The starting design is a 73-residue minibinder with three helices, and it lies against its target mainly along the second. That target is an immunoglobulin V-set domain-containing protein from the fish group Percomorphaceae.

Target sequence: SSFLCSSVFLFKITSQCSVTLGGSVSIQLMTNASGQQLWCKKKLTSGSINIFSLKKEKVTIQGPYRNRTEFFINNGTLKITKVERNDSGEYTVDVFDPNGILLRTMNVKLDVQGKCLEPSSLPVYSC

Starting design: SDREIRRLMREIRRLVRRIRRLQRAGDPGNYQEILRLSDEIVRLVSRLIRLMRRARNPEIHAEFAAFRAEPAQ

Nothing here is measured: every structure and every effect on binding is a prediction.

Along helix 2, the binder's Tyr31, Gln32, Ser38 and Asp39 hydrogen-bond to the target's Gln28, Thr31 and Arg104, while neighbouring hydrophobic side chains meet the target's Phe11, Ile13, Ile101 and Leu103. Helices 1 and 3 rest against the target's Phe3, Val8 and Phe9. Each trial makes two replacements in the working design, the best one so far.

## Trial 1: positions 31 and 64

Are Tyr31Asp and Phe64Leu an improvement on the starting design? No, they are a large predicted step backward. Tyr31, on helix 2, lies against the target's Ser15 and Met106 and hydrogen-bonds to its Gln28 backbone, while Phe64, on helix 3, covers the target's Phe3 and Val8. With both rings gone, the binder finds no reliable placement, though either loss could be responsible.

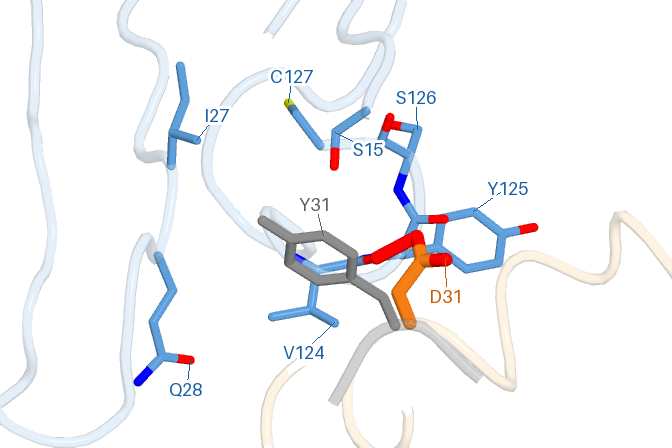
Tyr31Asp near the target's Ser15 and Gln28, with the old side chain gray, the new one orange and target residues blue. Each close-up shows one of several predicted models, with close polar atoms joined by dashes; the text goes by what most predictions agree on, which may be fewer bonds.

## Trial 2: positions 19 and 46

How do Ile19Phe and Ser46Trp alter the interaction? It is predicted to be greatly diminished. Ile19, on helix 1, only grazes the target's Phe11, as Ser46 on helix 2 does the target's Leu103. The variant has no dependable binding position, perhaps because there is too little room for one or both rings.

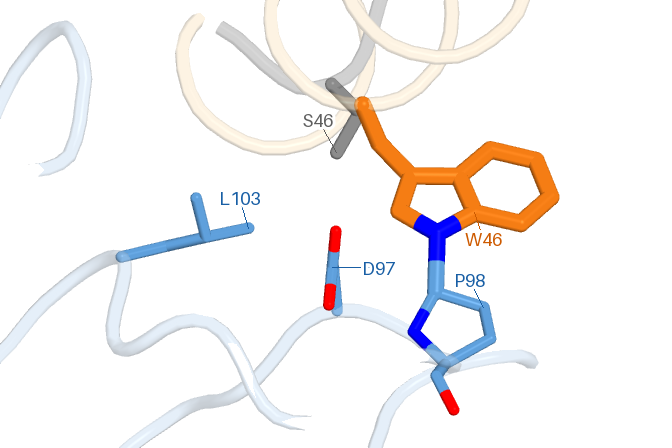
Ser46Trp with the target's Asp97, Pro98 and Leu103.

## Trial 3: positions 45 and 68

Do Val45Leu and Arg68Met improve or worsen binding? They are predicted to improve it. On helix 2, Leu45 keeps valine's contact with the target's Leu103 and also reaches its Phe9. On helix 3, Met68 settles on that same Phe9, whereas arginine lay against the target's Phe3 and Val8. Both uncharged side chains plausibly suit this oily patch, and the pair enters the working design.

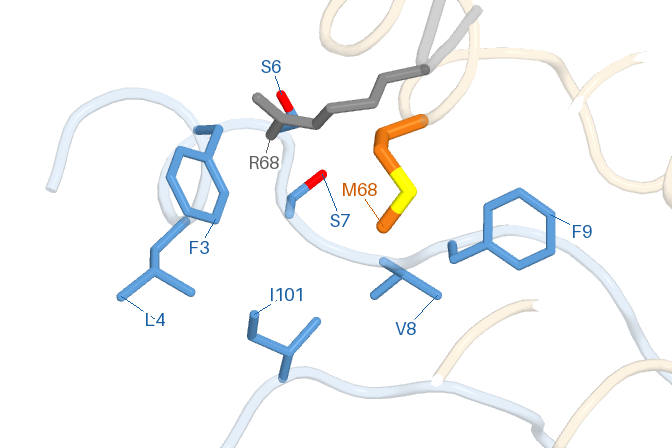
Arg68Met with the target's Phe3, Val8 and Phe9.

## Trial 4: positions 36 and 64

Is binding lower or higher after Arg36Ala and Phe64Tyr? Neither; the prediction is essentially the same. Binder position 36, on helix 2, just brushes the target's Thr31 with either side chain. Tyr64 gives up phenylalanine's contact with the target's Phe3, which suggests that contact matters little. Neither replacement is kept.

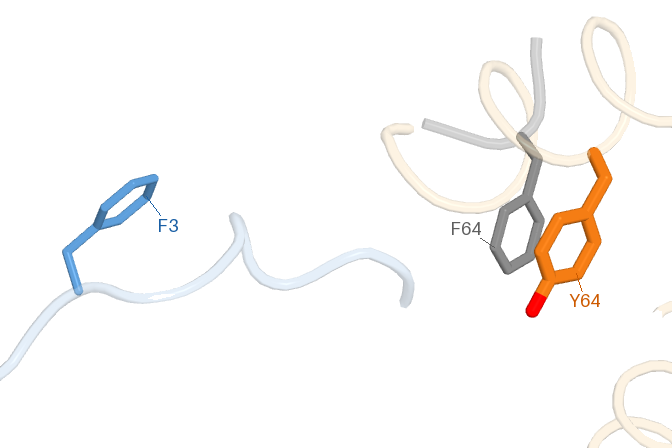
Phe64Tyr beside the target's Phe3.

## Trial 5: positions 28 and 67

How would Pro28Ile and Phe67Tyr change the interaction? They are not expected to change it. Binder position 28, on helix 2, has no lasting hold on the target before or after. On helix 3, Tyr67 loses phenylalanine's packing against the target's Phe9 at no apparent cost. The working design stays as it is.

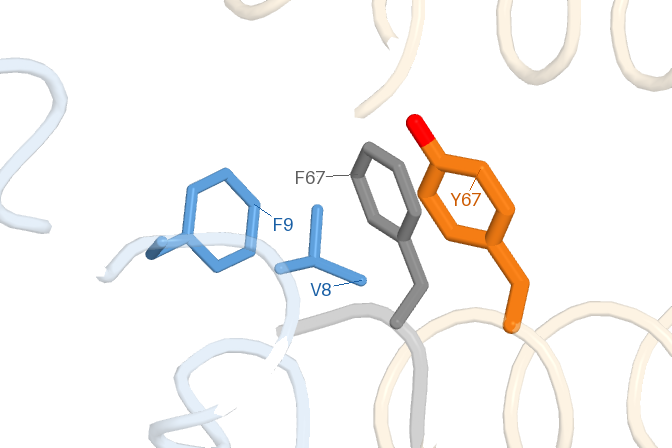
Phe67Tyr with the target's Val8 and Phe9.

## Trial 6: positions 31 and 38

Do Tyr31Asp and Ser38Asn improve on the working design? No, predicted binding falls sharply, and the binder has no convincing placement. Tyr31 normally rests on the target's Gln28 and bonds to its backbone, which a short aspartate may not manage. Ser38, midway along helix 2, fits against the target's Phe11 and hydrogen-bonds to its Arg104, so asparagine may be too bulky there.

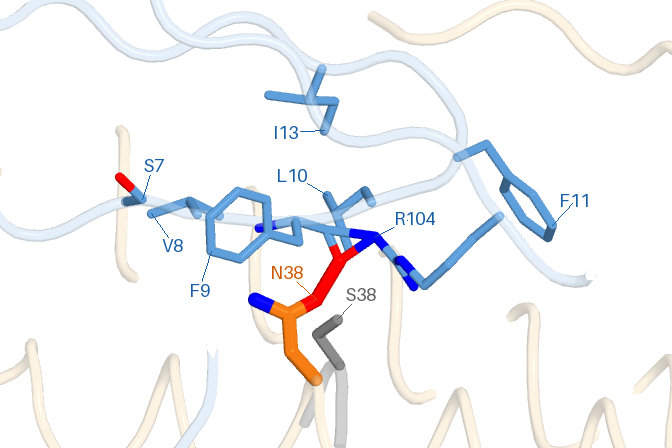
Ser38Asn with the target's Phe11, Ile13 and Arg104.

## Trial 7: positions 39 and 53

What do Asp39Asn and Arg53Trp do to the interaction? They greatly diminish it in the model, leaving no trustworthy complex. Asp39 packs against the target's Met30 and Thr31, hydrogen-bonds to that threonine's side chain and backbone, and forms a salt bridge with the target's Arg104. Asparagine removes the charge and swaps an acceptor oxygen for a donor group. Tryptophan could also be at fault, adding bulk where Arg53, further along helix 2, meets the target's Asn99.

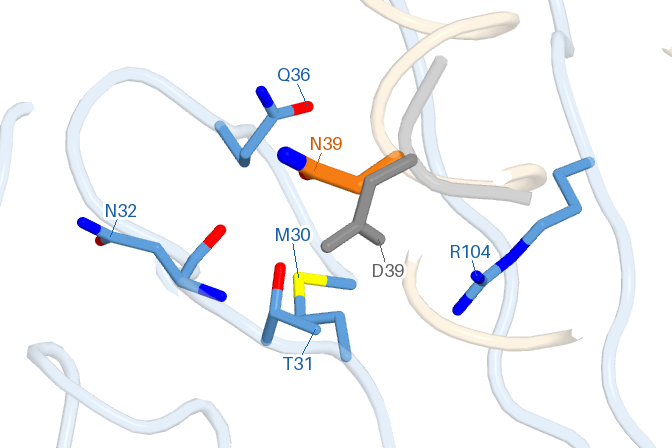
Asp39Asn with the target's Met30, Thr31 and Arg104.

## Trial 8: positions 31 and 39

Do Tyr31Leu and Asp39Lys help or hurt binding? They are predicted to hurt it badly, and the binder's position becomes uncertain. Leucine cannot supply tyrosine's hydrogen bond to the target's Gln28. Lysine replaces the acceptor beside the target's Thr31 and brings positive charge toward its Arg104, a likely mismatch.

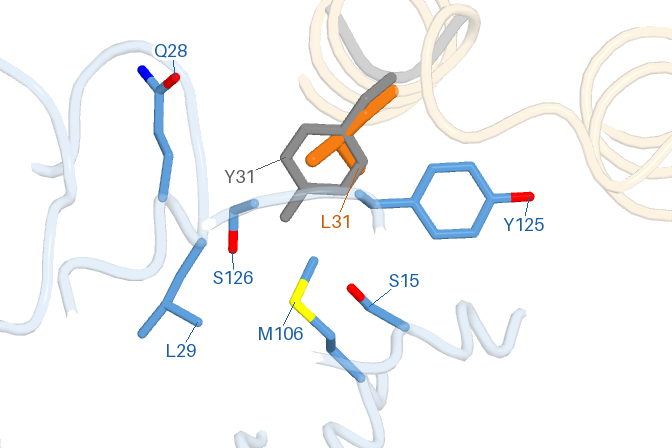
Tyr31Leu, laid onto the earlier design's pose, with the target's Ser15, Gln28 and Met106.

## Trial 9: positions 19 and 61

Does binding rise or fall with Ile19Lys and His61Asp? Computed binding falls a long way, with no reliable placement. In the working design, Ile19 packs against the target's Phe11, and His61, on helix 3, skims its Phe3. Both replacements put a charge beside a hydrophobic ring, where shedding water is probably costly.

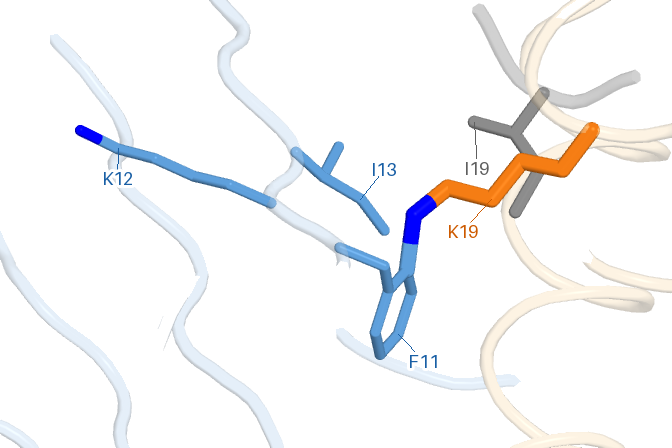
Ile19Lys with the target's Phe11, Lys12 and Ile13.

## Trial 10: positions 31 and 60

Would Tyr31Phe and Ile60Leu change the interaction? Probably not, according to the prediction. Phe31 loses the hydrogen bond to the target's Gln28 and leans on its Met106 instead, while the binder's Asp39 gains a bond to the target's Asn32 backbone. Position 60, on helix 3, makes no steady contact either way. Tyrosine's ring may therefore matter more than its hydroxyl. The pair is not carried forward.

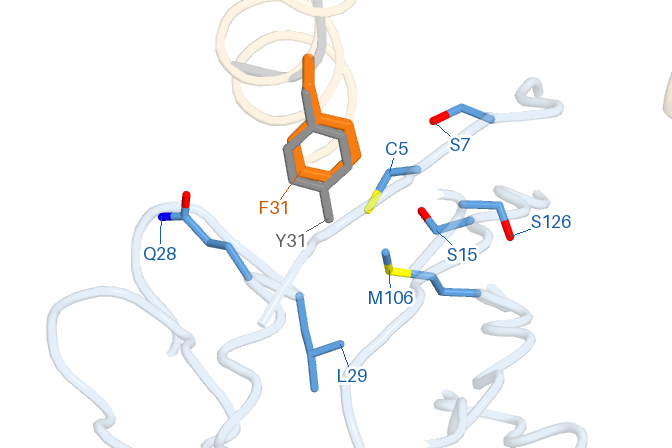
Tyr31Phe with the target's Ser15, Gln28 and Met106.

## Trial 11: positions 32 and 39

Are Gln32Glu and Asp39Met an improvement? No, they are a major predicted setback, with no credible binding position. Glutamate adds charge where Gln32, on helix 2, hydrogen-bonds to the target's Gln28. Methionine cannot reproduce Asp39's polar bonds to the target's Thr31 and Arg104. Every replacement of Asp39 has now accompanied a steep decline, although none is tested alone.

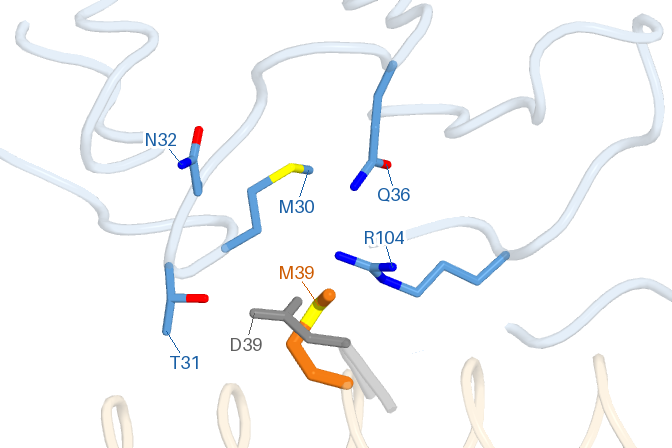
Asp39Met with the target's Met30, Thr31 and Arg104.

## Trial 12: positions 49 and 64

How do Ile49Leu and Phe64Met affect the interaction? It is enhanced in the prediction. Leu49, on helix 2, keeps the contact with the target's Ile101 and adds its Asp97, perhaps because leucine branches farther from the backbone. Met64 lets go of the target's Phe3.

The binder's Asp39 gains a hydrogen bond to the target's Asn32 backbone and loses its salt bridge with Arg104, so that bridge seems dispensable. Both replacements join the working design.

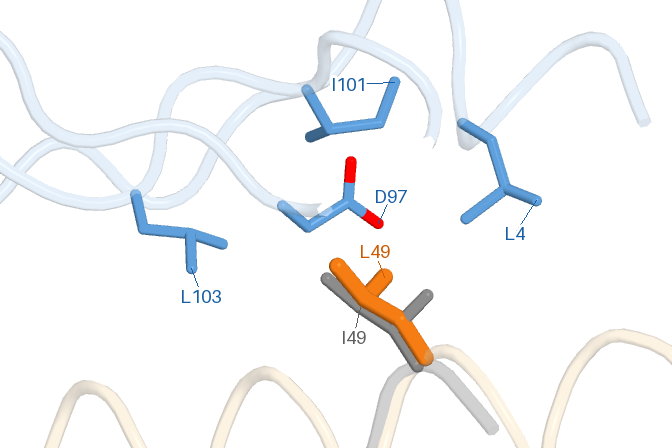
Ile49Leu with the target's Asp97, Ile101 and Leu103.

## Trial 13: positions 20 and 65

Do Arg20Met and Ala65Gln strengthen or weaken the binder's hold on the target? They are predicted to strengthen it. On helix 1, Arg20 has no stable target contact, but Met20 lies against the target's Phe11, a natural partner for a flexible hydrophobic chain. The binder's Gln23 also gains a hydrogen bond to the target's Thr14 backbone. Position 65, on helix 3, has no steady contact before or after. The two are carried forward together, with their separate contributions unknown.

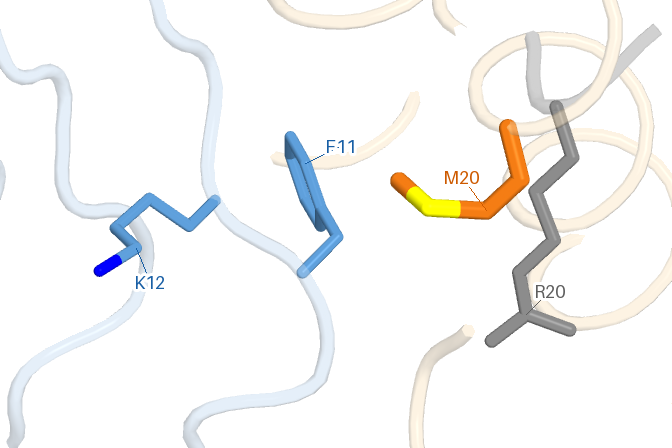
Arg20Met with the target's Phe11 and Lys12.

## Trial 14: positions 31 and 42

Is binding lower or higher after Tyr31His and Val42Asp? It is predicted to be much lower. His31 only brushes the target's Gln28, losing tyrosine's backbone bond. On helix 2, Val42 packs against the target's Val95 and Arg104; Asp42 trades Val95 for Leu103 and forms a salt bridge with Arg104. That bridge may not repay the cost of placing a charge among hydrophobic residues.

Elsewhere, the binder's Ile19 and Leu35 gain contacts, but its Met20, Gln23 and Ile34 lose theirs with the target's Phe11, Lys12 and Ile13, respectively.

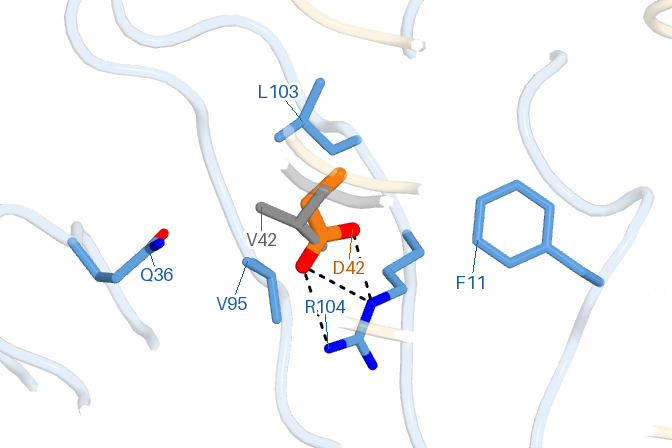
Val42Asp with the target's Val95, Leu103 and Arg104.

## Trial 15: positions 31 and 65

How would Tyr31Gln and Gln65Ala change the interaction? They would be expected to weaken it. Gln31 loses the bond to the target's Gln28 and merely skims its Thr14 and Ser15, while position 65 still makes no lasting contact. The binder's Gln23 also loses its bond to the target's Lys12 backbone, and its Val42 slips off the target's Val95. The missing ring is a plausible cause, but undoing Ala65Gln may contribute.

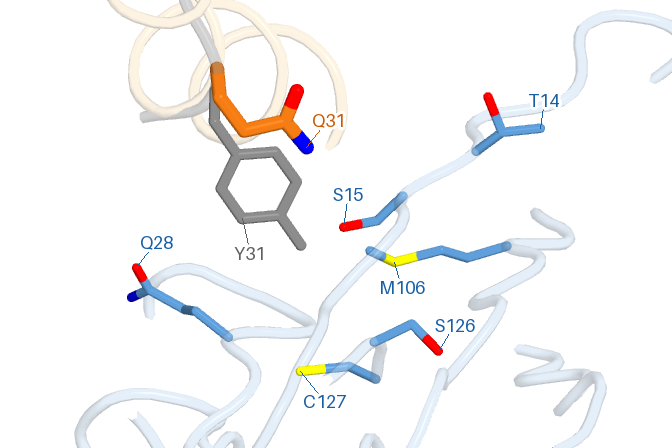
Tyr31Gln with the target's Thr14, Ser15 and Gln28.

## Trial 16: positions 28 and 35

Do Pro28Leu and Leu35Tyr beat the working design? No, they are predicted to be far worse, and the binder has no dependable placement. The binder's Pro28 makes no steady target contact, and isoleucine was tolerated there. Suspicion thus falls on position 35 of helix 2, where leucine fits against the target's Gln28 and tyrosine may be too large.

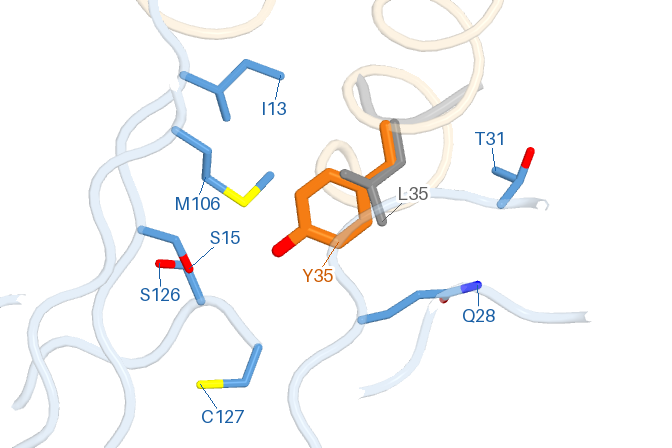
Leu35Tyr, laid onto the earlier design's pose, with the target's Ile13, Gln28 and Thr31.

## Trial 17: positions 20 and 68

How do Met20Arg and Met68Val alter the interaction? They leave it about the same in the model. Arg20 gives up the target's Phe11, and Val68 only grazes the target's Val8, whereas Met68 by now rests on its Leu4. The binder's Gln23 and Val42 also lose the target's Thr14 and Val95, respectively. These losses do not explain the level result, which cautions against giving either methionine much credit. The working design is unchanged.

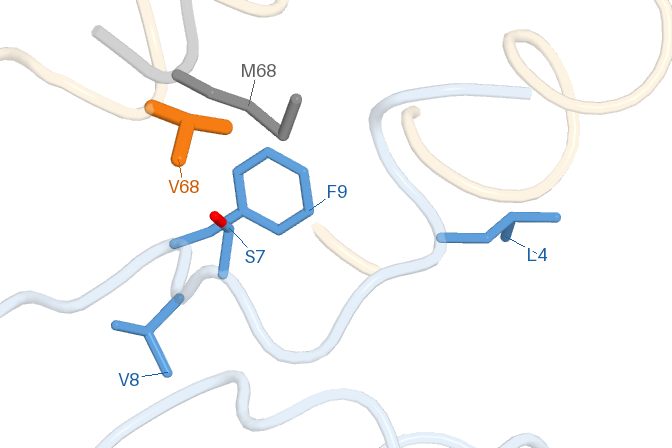
Met68Val with the target's Leu4, Val8 and Phe9.

## What the target wants

The best design comes from trial 13 and carries Arg20Met, Val45Leu, Ile49Leu, Phe64Met, Ala65Gln and Arg68Met. It is predicted to bind far better than the start, with a confidently modelled interface.

Final design: SDREIRRLMREIRRLVRRIMRLQRAGDPGNYQEILRLSDEIVRLLSRLLRLMRRARNPEIHAEMQAFMAEPAQ

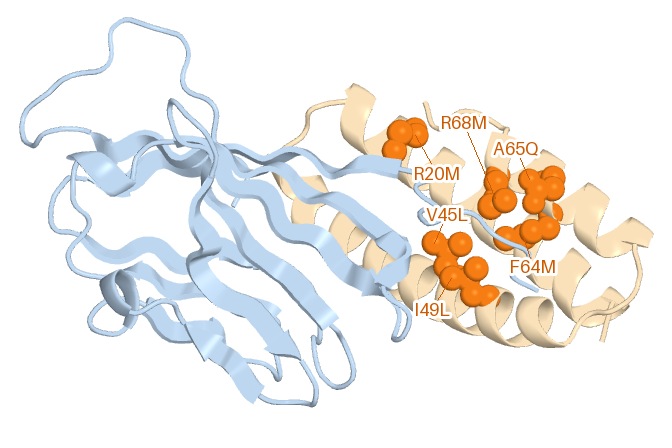
The final complex, with the target pale blue, the binder pale orange and side chains that differ from the start as orange spheres.

Because replacements come in pairs, preferences at single positions are inferences. The predictions favor an interface carried by helix 2, with tyrosine or phenylalanine at binder position 31 and with Gln32 and Leu35 against the target's Gln28. They favor a small Ser38 by the target's Phe11 and Arg104, and Asp39 accepting hydrogen bonds from the target's Thr31 and Asn32.

Further along, they favor hydrophobic side chains: Val42 against the target's Val95, Leu45 against its Leu10 and Leu103, and Leu49 against its Ile101. On helix 1, the binder's Val16, Ile19 and Met20 gather around the target's Phe11, though Met20 appears replaceable. Helix 3 looks more forgiving at positions 64, 67 and 68.

The predictions argue against charges at binder positions 19 and 42, bulky rings at 19, 35 and 46, smaller side chains at 31, and giving up the aspartate at 39.